# Side-chain changes in a nanobody against an mRNA interferase

Target, an mRNA interferase from Pseudomonadota: MKRGDIYWLDLDPTLGHEQSGFRPVVIVSATAFNLASKLPVVVPITNGGAFAERLGFAVSLKDAGLKTTGIIRCDQPRTVDIAQRHGKFIEALPESLLDEIMARVSVIFE

Starting binder, a 122-residue nanobody: QVQLVESGGGLVQAGGSLRLSCAASGLTGSPDISGWFRQAPGKEREFVAAIFDDGTTYYADSVKGRFTISRDNSKNTQYLQMNSLKPEDTAVYYCAAVDLNAPNIGADFQYWGQGTQVTVSS

Predicted structure:
Amino acid sequence: MKRGDIYWLDLDPTLGHEQSGFRPVVIVSATAFNLASKLPVVVPITNGGAFAERLGFAVSLKDAGLKTTGIIRCDQPRTVDIAQRHGKFIEALPESLLDEIMARVSVIFE
Amino acid sequence: QVQLVESGGGLVQAGGSLRLSCAASGLTGSPDISGWFRQAPGKEREFVAAIFDDGTTYYADSVKGRFTISRDNSKNTQYLQMNSLKPEDTAVYYCAAVDLNAPNIGADFQYWGQGTQVTVSS
């Protein structure tokens, strides 16, 4: 489980405004942390999100040349046990996109 | 053009059994994930069961011990064996699939059938 890897999994159970349902997620936590903790931090991919787009937290996968489609929601990081959720690896993000999402995720913690 | 077609729905008395089938066409191989969902009138579609390409199965709590998902990759067909049926199992049942080697992997399952009605009378 490397930073930038995309997995497909079910985010349920959830409550309230939490992102729910089957979808791709991107690992944003460091590879060494993921291997040691087995609890990577991920951001979800959705079909849209006008709020996140207006606030600059959305990164579109349109025209990225990937199998994965949608909008990366950089404003919704979540710790998940990918192995226990039976997450399936899809592909890895190109480094340029990974750099872009990391810049946006880090804003939440500043 | 992937198509999923459900069959085996119908009317059954409480305590009875039904076996649903879902035939897939247009796939280049077996799906990575196969699933069943259901929707009762006036309710949201809910997860019922899934089977992964490694044979791992998931079930909603409401159906555990009563329903069994399986698939036959040589026939591109998935099944839902429904035993000990209850009136609350009455719904339209949909089969669904994900192929992670295909493009357009997004939120929710990629491919859906049109549904088959299951009605359980008391």

The site centred on the target's strand residues W8, F22, K88 and I90, bordered by loops carrying K67, T69 and H86. The nanobody's CDR3 lay against W8 and paired its backbone with target F22, K67 and T69. CDR2 met target H86 and K88, CDR1 touched W8, and framework phenylalanines rested on F22.

Numbering is sequential along each chain rather than by an antibody scheme. All structures and binding effects were computed, and none was measured. Each variant was built on the running best and compared with it.

## 1. Y58G

Y58G in CDR2 was probably a neutral change for predicted binding. The tyrosine had hydrogen-bonded to the backbone of target Q84 and R85 and leaned on H86, whereas glycine made no lasting contact. Those interactions apparently added little in this setting. The starting design remained the running best.

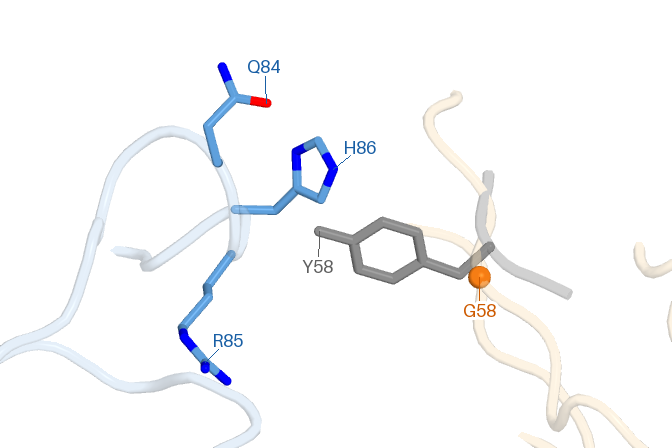
Y58G near target Q84, R85 and H86, with the old side chain gray, the new one orange and target residues blue. Throughout, dashed lines are the polar contacts of just the one model drawn; the text follows the consensus of the predictions, so the two can differ.

## 2. I105Y

I105Y in CDR3 lowered predicted affinity sharply and was dropped. Isoleucine had fitted against target K67 and I90 while its backbone hydrogen-bonded to those of K67 and T69. The variant could not be placed reliably, so its contacts are unknown, but tyrosine may have been too bulky for this spot.

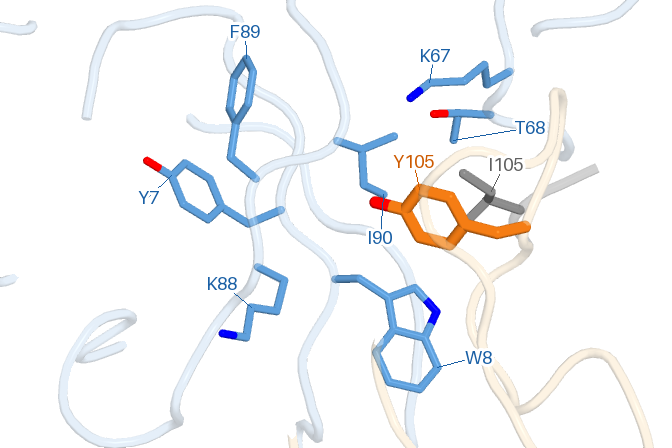
I105Y laid onto the earlier design's pose, near target W8, K67, T68 and I90.

## 3. T56I

Modelling T56I in CDR2 suggested better binding to the target. Both side chains lay against target H86. Isoleucine is branched like threonine but larger and lacks the hydroxyl, so it plausibly covered the histidine ring with more nonpolar surface. This variant became the running best.

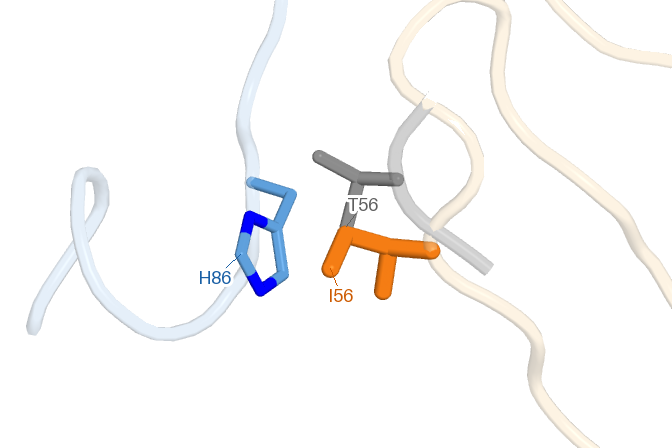
T56I beside target H86.

## 4. I33G

When I33G was introduced in CDR1, the predicted complex was tighter. The isoleucine's contact with target W8 disappeared, but binder F52 gained W8 while leaving H86, and binder Y58 reached target F22. Removing a side chain seems to have let CDR2 settle onto the target's aromatic residues. The change was carried forward along with T56I.

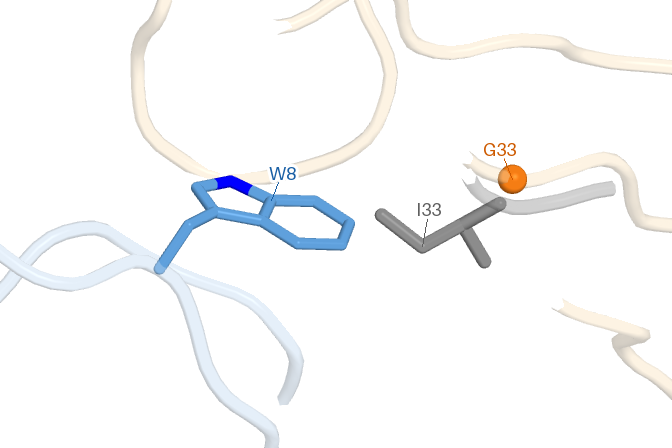
I33G beside target W8.

## 5. I105L and A107H

I105L with A107H, both in CDR3, gave a much worse predicted binder. Leucine kept the backbone bonds to target K67 and T69 and the contact with I90, but lay against W8 instead of K67. Histidine added a hydrogen bond to target R23, which alanine had only rested on. Elsewhere, binder L100 gained target I90, and binder D53 lost its salt bridge to K88. The loss could not be assigned to either change alone, and neither was kept.

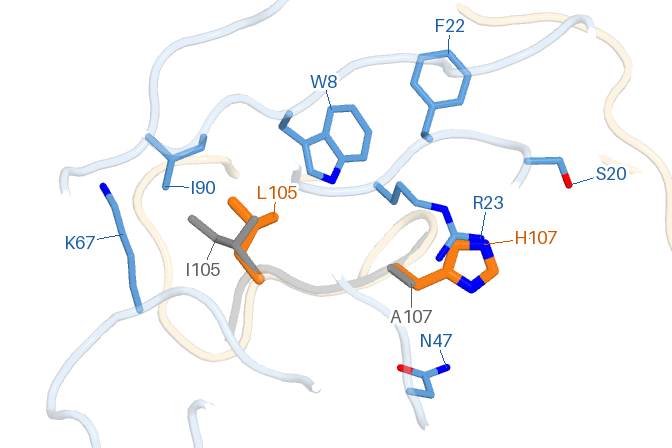
I105L and A107H among target W8, F22, R23, K67 and I90.

## 6. I105Y

I105Y, now made on the design carrying T56I and I33G, again cut predicted affinity heavily. No dependable binding arrangement emerged to replace the isoleucine's fit against target K67 and I90. The repeat strengthened the inference that a large ring did not suit this position, and I105 stayed.

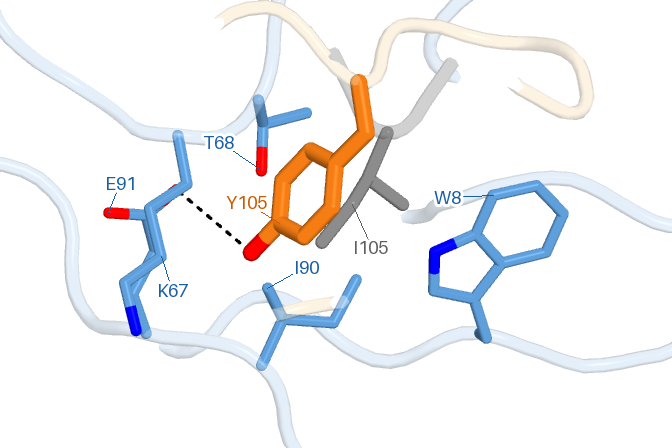
I105Y near target W8, K67, T68 and I90.

## 7. N104F

The calculation for N104F in CDR3 suggested poorer binding. Phenylalanine preserved the asparagine's backbone hydrogen bond with target K67 and added contact with T69. The contacts did not explain the loss, though asparagine may better support the loop's shape. The change was discarded.

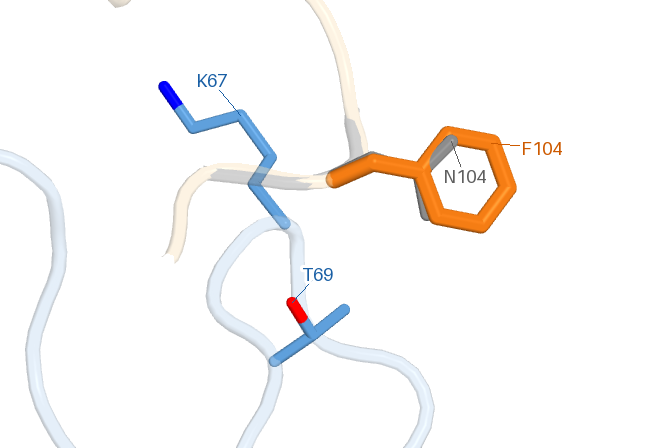
N104F beside target K67 and T69.

## 8. I56S

With I56S in CDR2, the modelled complex was much weaker. Serine no longer held target H86. Binder Y58 moved onto that histidine, giving up target F22 and its hydrogen bond to the R85 backbone. The order of isoleucine over threonine and serine suggested that nonpolar bulk mattered here, and I56 was retained.

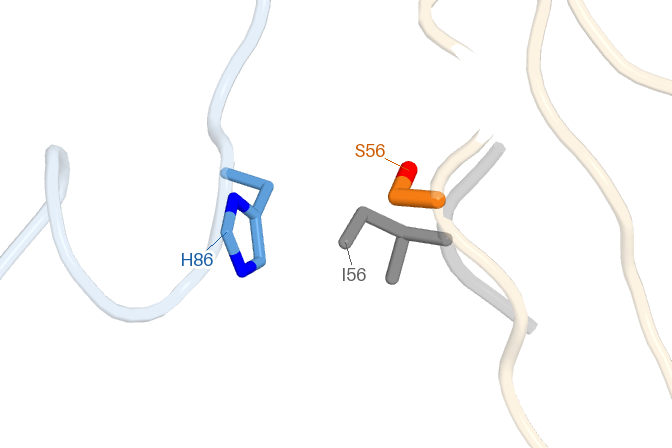
I56S beside target H86.

## 9. F52M

F52M in CDR2 probably made a better binder, according to the prediction. Methionine touched the same target residues as phenylalanine: W8, F22 and K88. Binder L100 gained target I90, while the binder lost a salt bridge from D54 to K88 and hydrogen bonds from Y58 to R85 and G106 to W8. A slimmer, nonaromatic side chain may have fitted well enough to outweigh those polar losses. This became the running best.

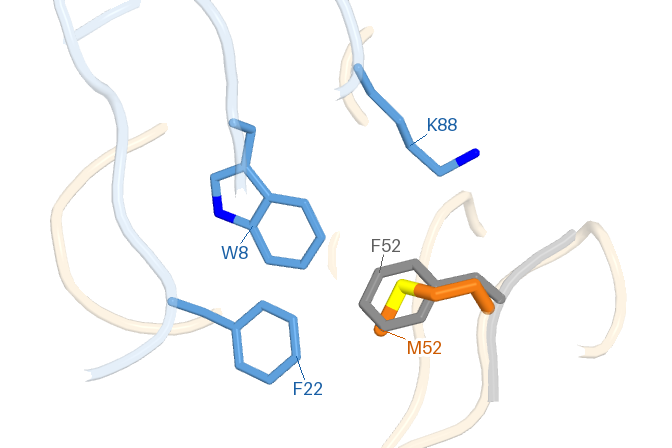
F52M among target W8, F22 and K88.

## 10. L100Q

L100Q in CDR3 reduced predicted affinity steeply and was rejected. Leucine had nestled against target W8, K88 and I90, with its backbone bonded to K67. The variant's position on the target was uncertain, but an amide would be a poor match for tryptophan, isoleucine and the hydrocarbon stem of lysine.

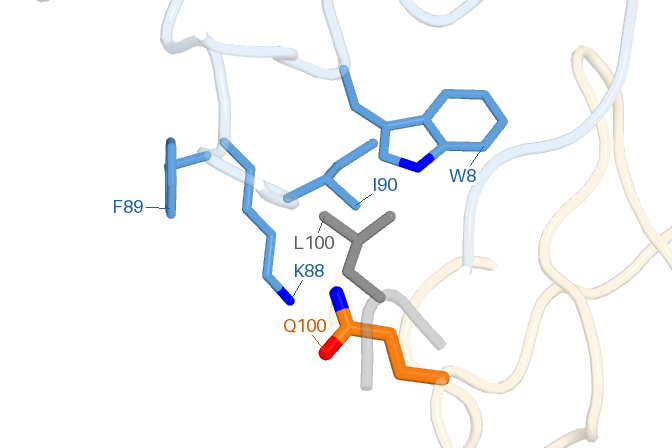
L100Q near target W8, K88, F89 and I90.

## 11. A107L

Modelling A107L in CDR3 pointed to poorer binding. Alanine had sat against target R23 and T46, whereas leucine met R23 and N47. Binder D108 gained a backbone hydrogen bond to target W8, but binder L100 lost I90. The larger side chain may have nudged the loop out of place. A107 was kept.

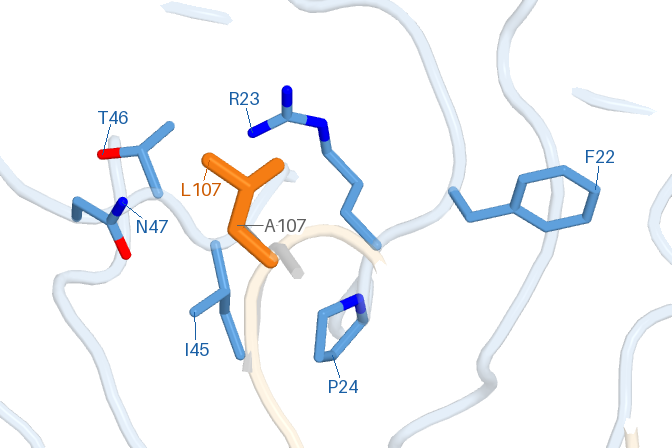
A107L near target R23, T46 and N47.

## 12. Y58F

When Y58F was introduced in CDR2, the predicted complex was about as tight as before. Tyrosine had by now been resting on target F22, and phenylalanine touched D10 and H86 as well. The hydroxyl appeared dispensable, and the wider contact brought no clear gain. The running best kept Y58.

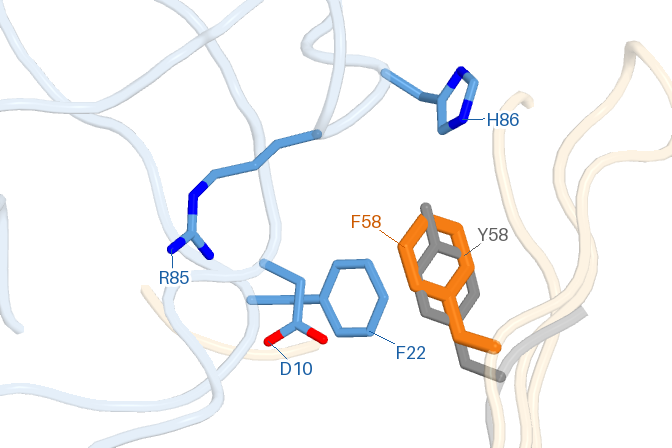
Y58F among target D10, F22, R85 and H86.

## 13. D53G

D53G in CDR2 was probably neutral for predicted binding. It removed the salt bridge to target K88 and put nothing in its place. Ion pairs at a protein surface often yield little because water competes for both charges, which may have applied here. The change was not adopted.

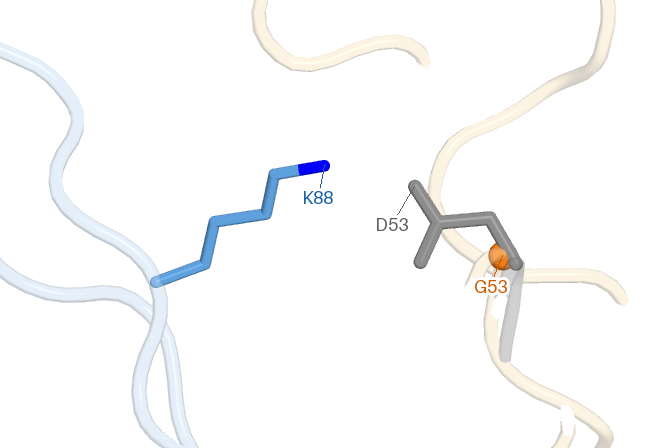
D53G beside target K88.

## 14. Y58N

Y58N in CDR2 lowered predicted affinity and was set aside. Asparagine lost the ring's contact with target F22 and only grazed D10. Since glycine had been tolerated here in the starting design, lost bulk was not a full explanation. The polar amide may have been unwelcome, or the ring may have mattered more once it lay on F22.

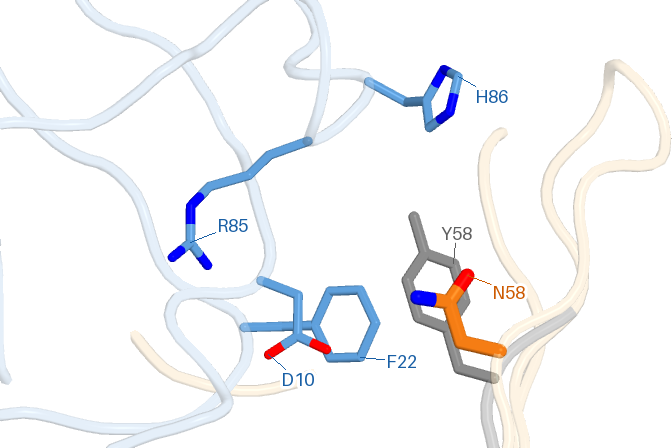
Y58N among target D10, F22, R85 and H86.

## 15. Y58Q

The calculation for Y58Q suggested far poorer binding. Glutamine only brushed target D10 and F22, where tyrosine had sat firmly on F22. Both amides thus fared badly beside this nonpolar ring, although the contacts did not show why the longer one cost more. Y58 stayed.

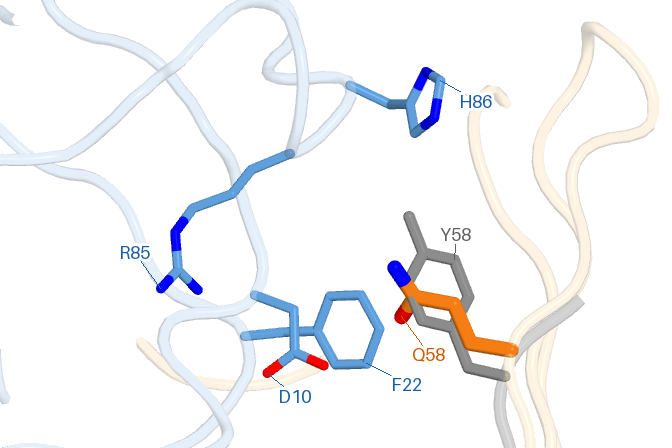
Y58Q among target D10, F22, R85 and H86.

## 16. N104Q

With N104Q in CDR3, the modelled complex was far weaker. Glutamine touched target T69 but lost the backbone hydrogen bond to K67, and binder L100 slipped off target I90. Both larger replacements at 104 had reached T69 and fared worse, suggesting that the compact asparagine suited the loop. It was retained.

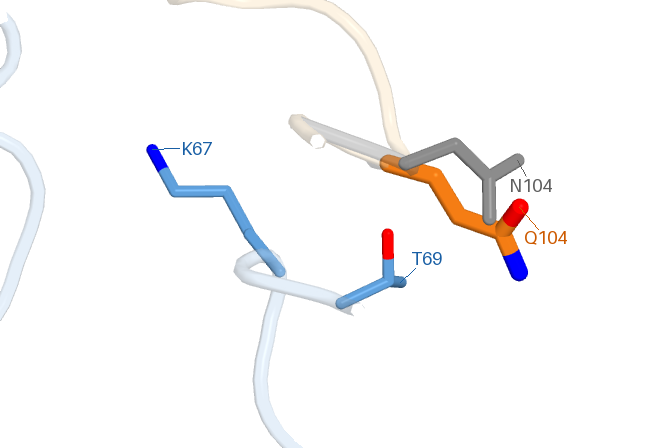
N104Q beside target K67 and T69.

## 17. M52L and N101S

M52L in CDR2 with N101S in CDR3 gave a better predicted binder. Leucine kept the methionine's contacts with target W8, F22 and K88, and serine, like asparagine, only skimmed target K67. Leucine offers nonpolar surface with less flexibility to lose on binding, but the contacts did not explain the gain, and neither change was tested alone. Both entered the running best.

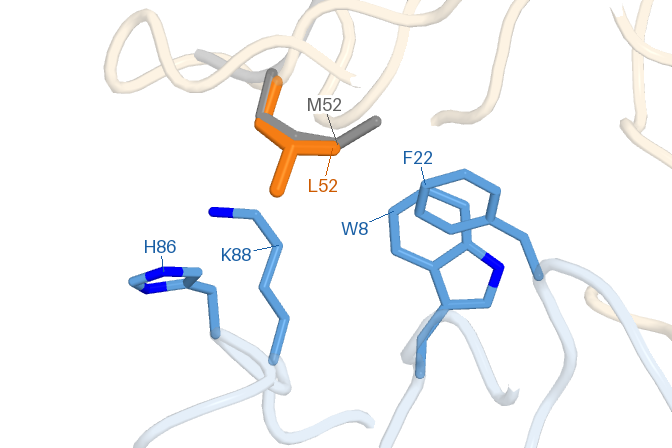
M52L among target W8, F22, H86 and K88.

## 18. L100Y and S101Y

L100Y with S101Y, both in CDR3, lowered predicted affinity greatly. Leucine had lain against target W8, K88 and I90, with serine at the fringe near K67, and the variant had no trustworthy placement. The adjacent rings may have crowded the loop, though their effects could not be separated. Both were dropped.

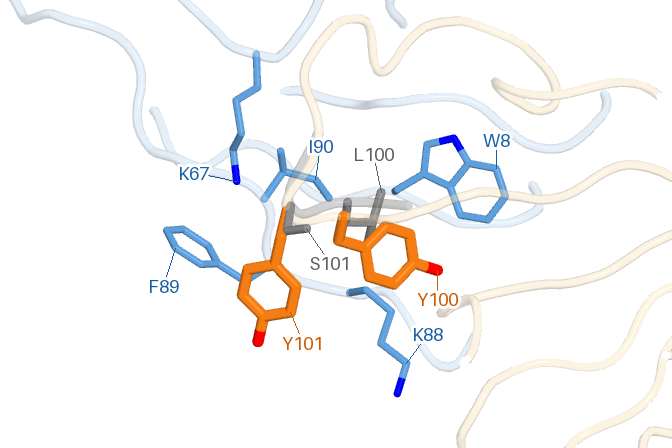
L100Y and S101Y near target W8, K67, K88 and I90.

## 19. G106K

Modelling G106K in CDR3 indicated much poorer binding. Glycine had lightly touched target R23, P24 and T69, and lysine made similarly faint contact with P24, N47 and T69. Binder D108 exchanged its hydrogen bond to target N47 for a backbone bond with F22. The loop may have needed glycine's small size or flexibility, and a positive charge near R23 could also have hurt. G106 stayed.

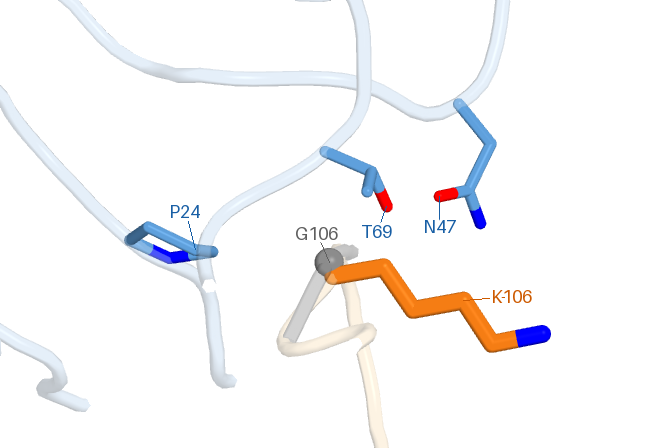
G106K near target P24, N47 and T69.

## The final design

The overall best was variant 17, carrying I33G, F52L, T56I and N101S relative to the start. It was predicted to bind far better than the starting design, with a confidently modelled interface.

Final sequence: QVQLVESGGGLVQAGGSLRLSCAASGLTGSPDGSGWFRQAPGKEREFVAAILDDGITYYADSVKGRFTISRDNSKNTQYLQMNSLKPEDTAVYYCAAVDLSAPNIGADFQYWGQGTQVTVSS

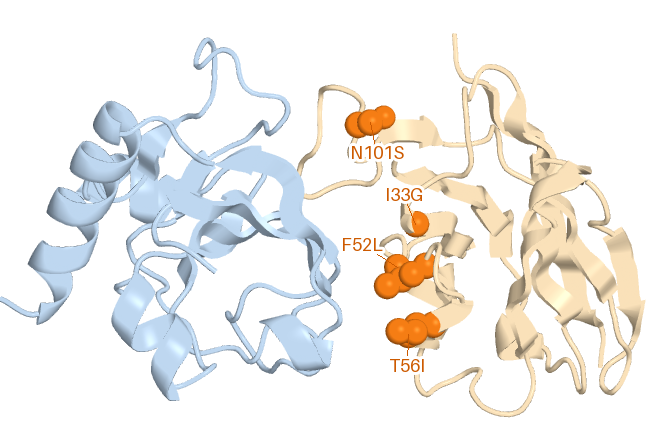
The final complex, with the target pale blue, the binder pale orange and side chains that differ from the start as orange spheres.

## What the predictions favored

The predictions favored a close nonpolar fit over target W8, F22 and I90 and alongside K88. Binder L52 and L100 supplied much of it, supported by F47, A50, V98 and F109. Position 52 did better with methionine than phenylalanine, and the best design had leucine there. Glycine at 33 seemed to make room for this fit, and isoleucine at 56 suited target H86 better than smaller polar residues. In the later designs, position 58 accepted tyrosine or phenylalanine against target F22, but not an amide.

In CDR3, the predictions favored keeping N104 and I105, whose backbones paired with the target's K67–T69 loop, followed by the small G106 and A107. Changes to avoid were glutamine at 100 and added bulk from 104 to 107, even when it created new contacts. The salt bridge from binder D53 to target K88 and the hydroxyl of binder Y58 were expendable, suggesting that shape and nonpolar fit counted for more here than these polar extras.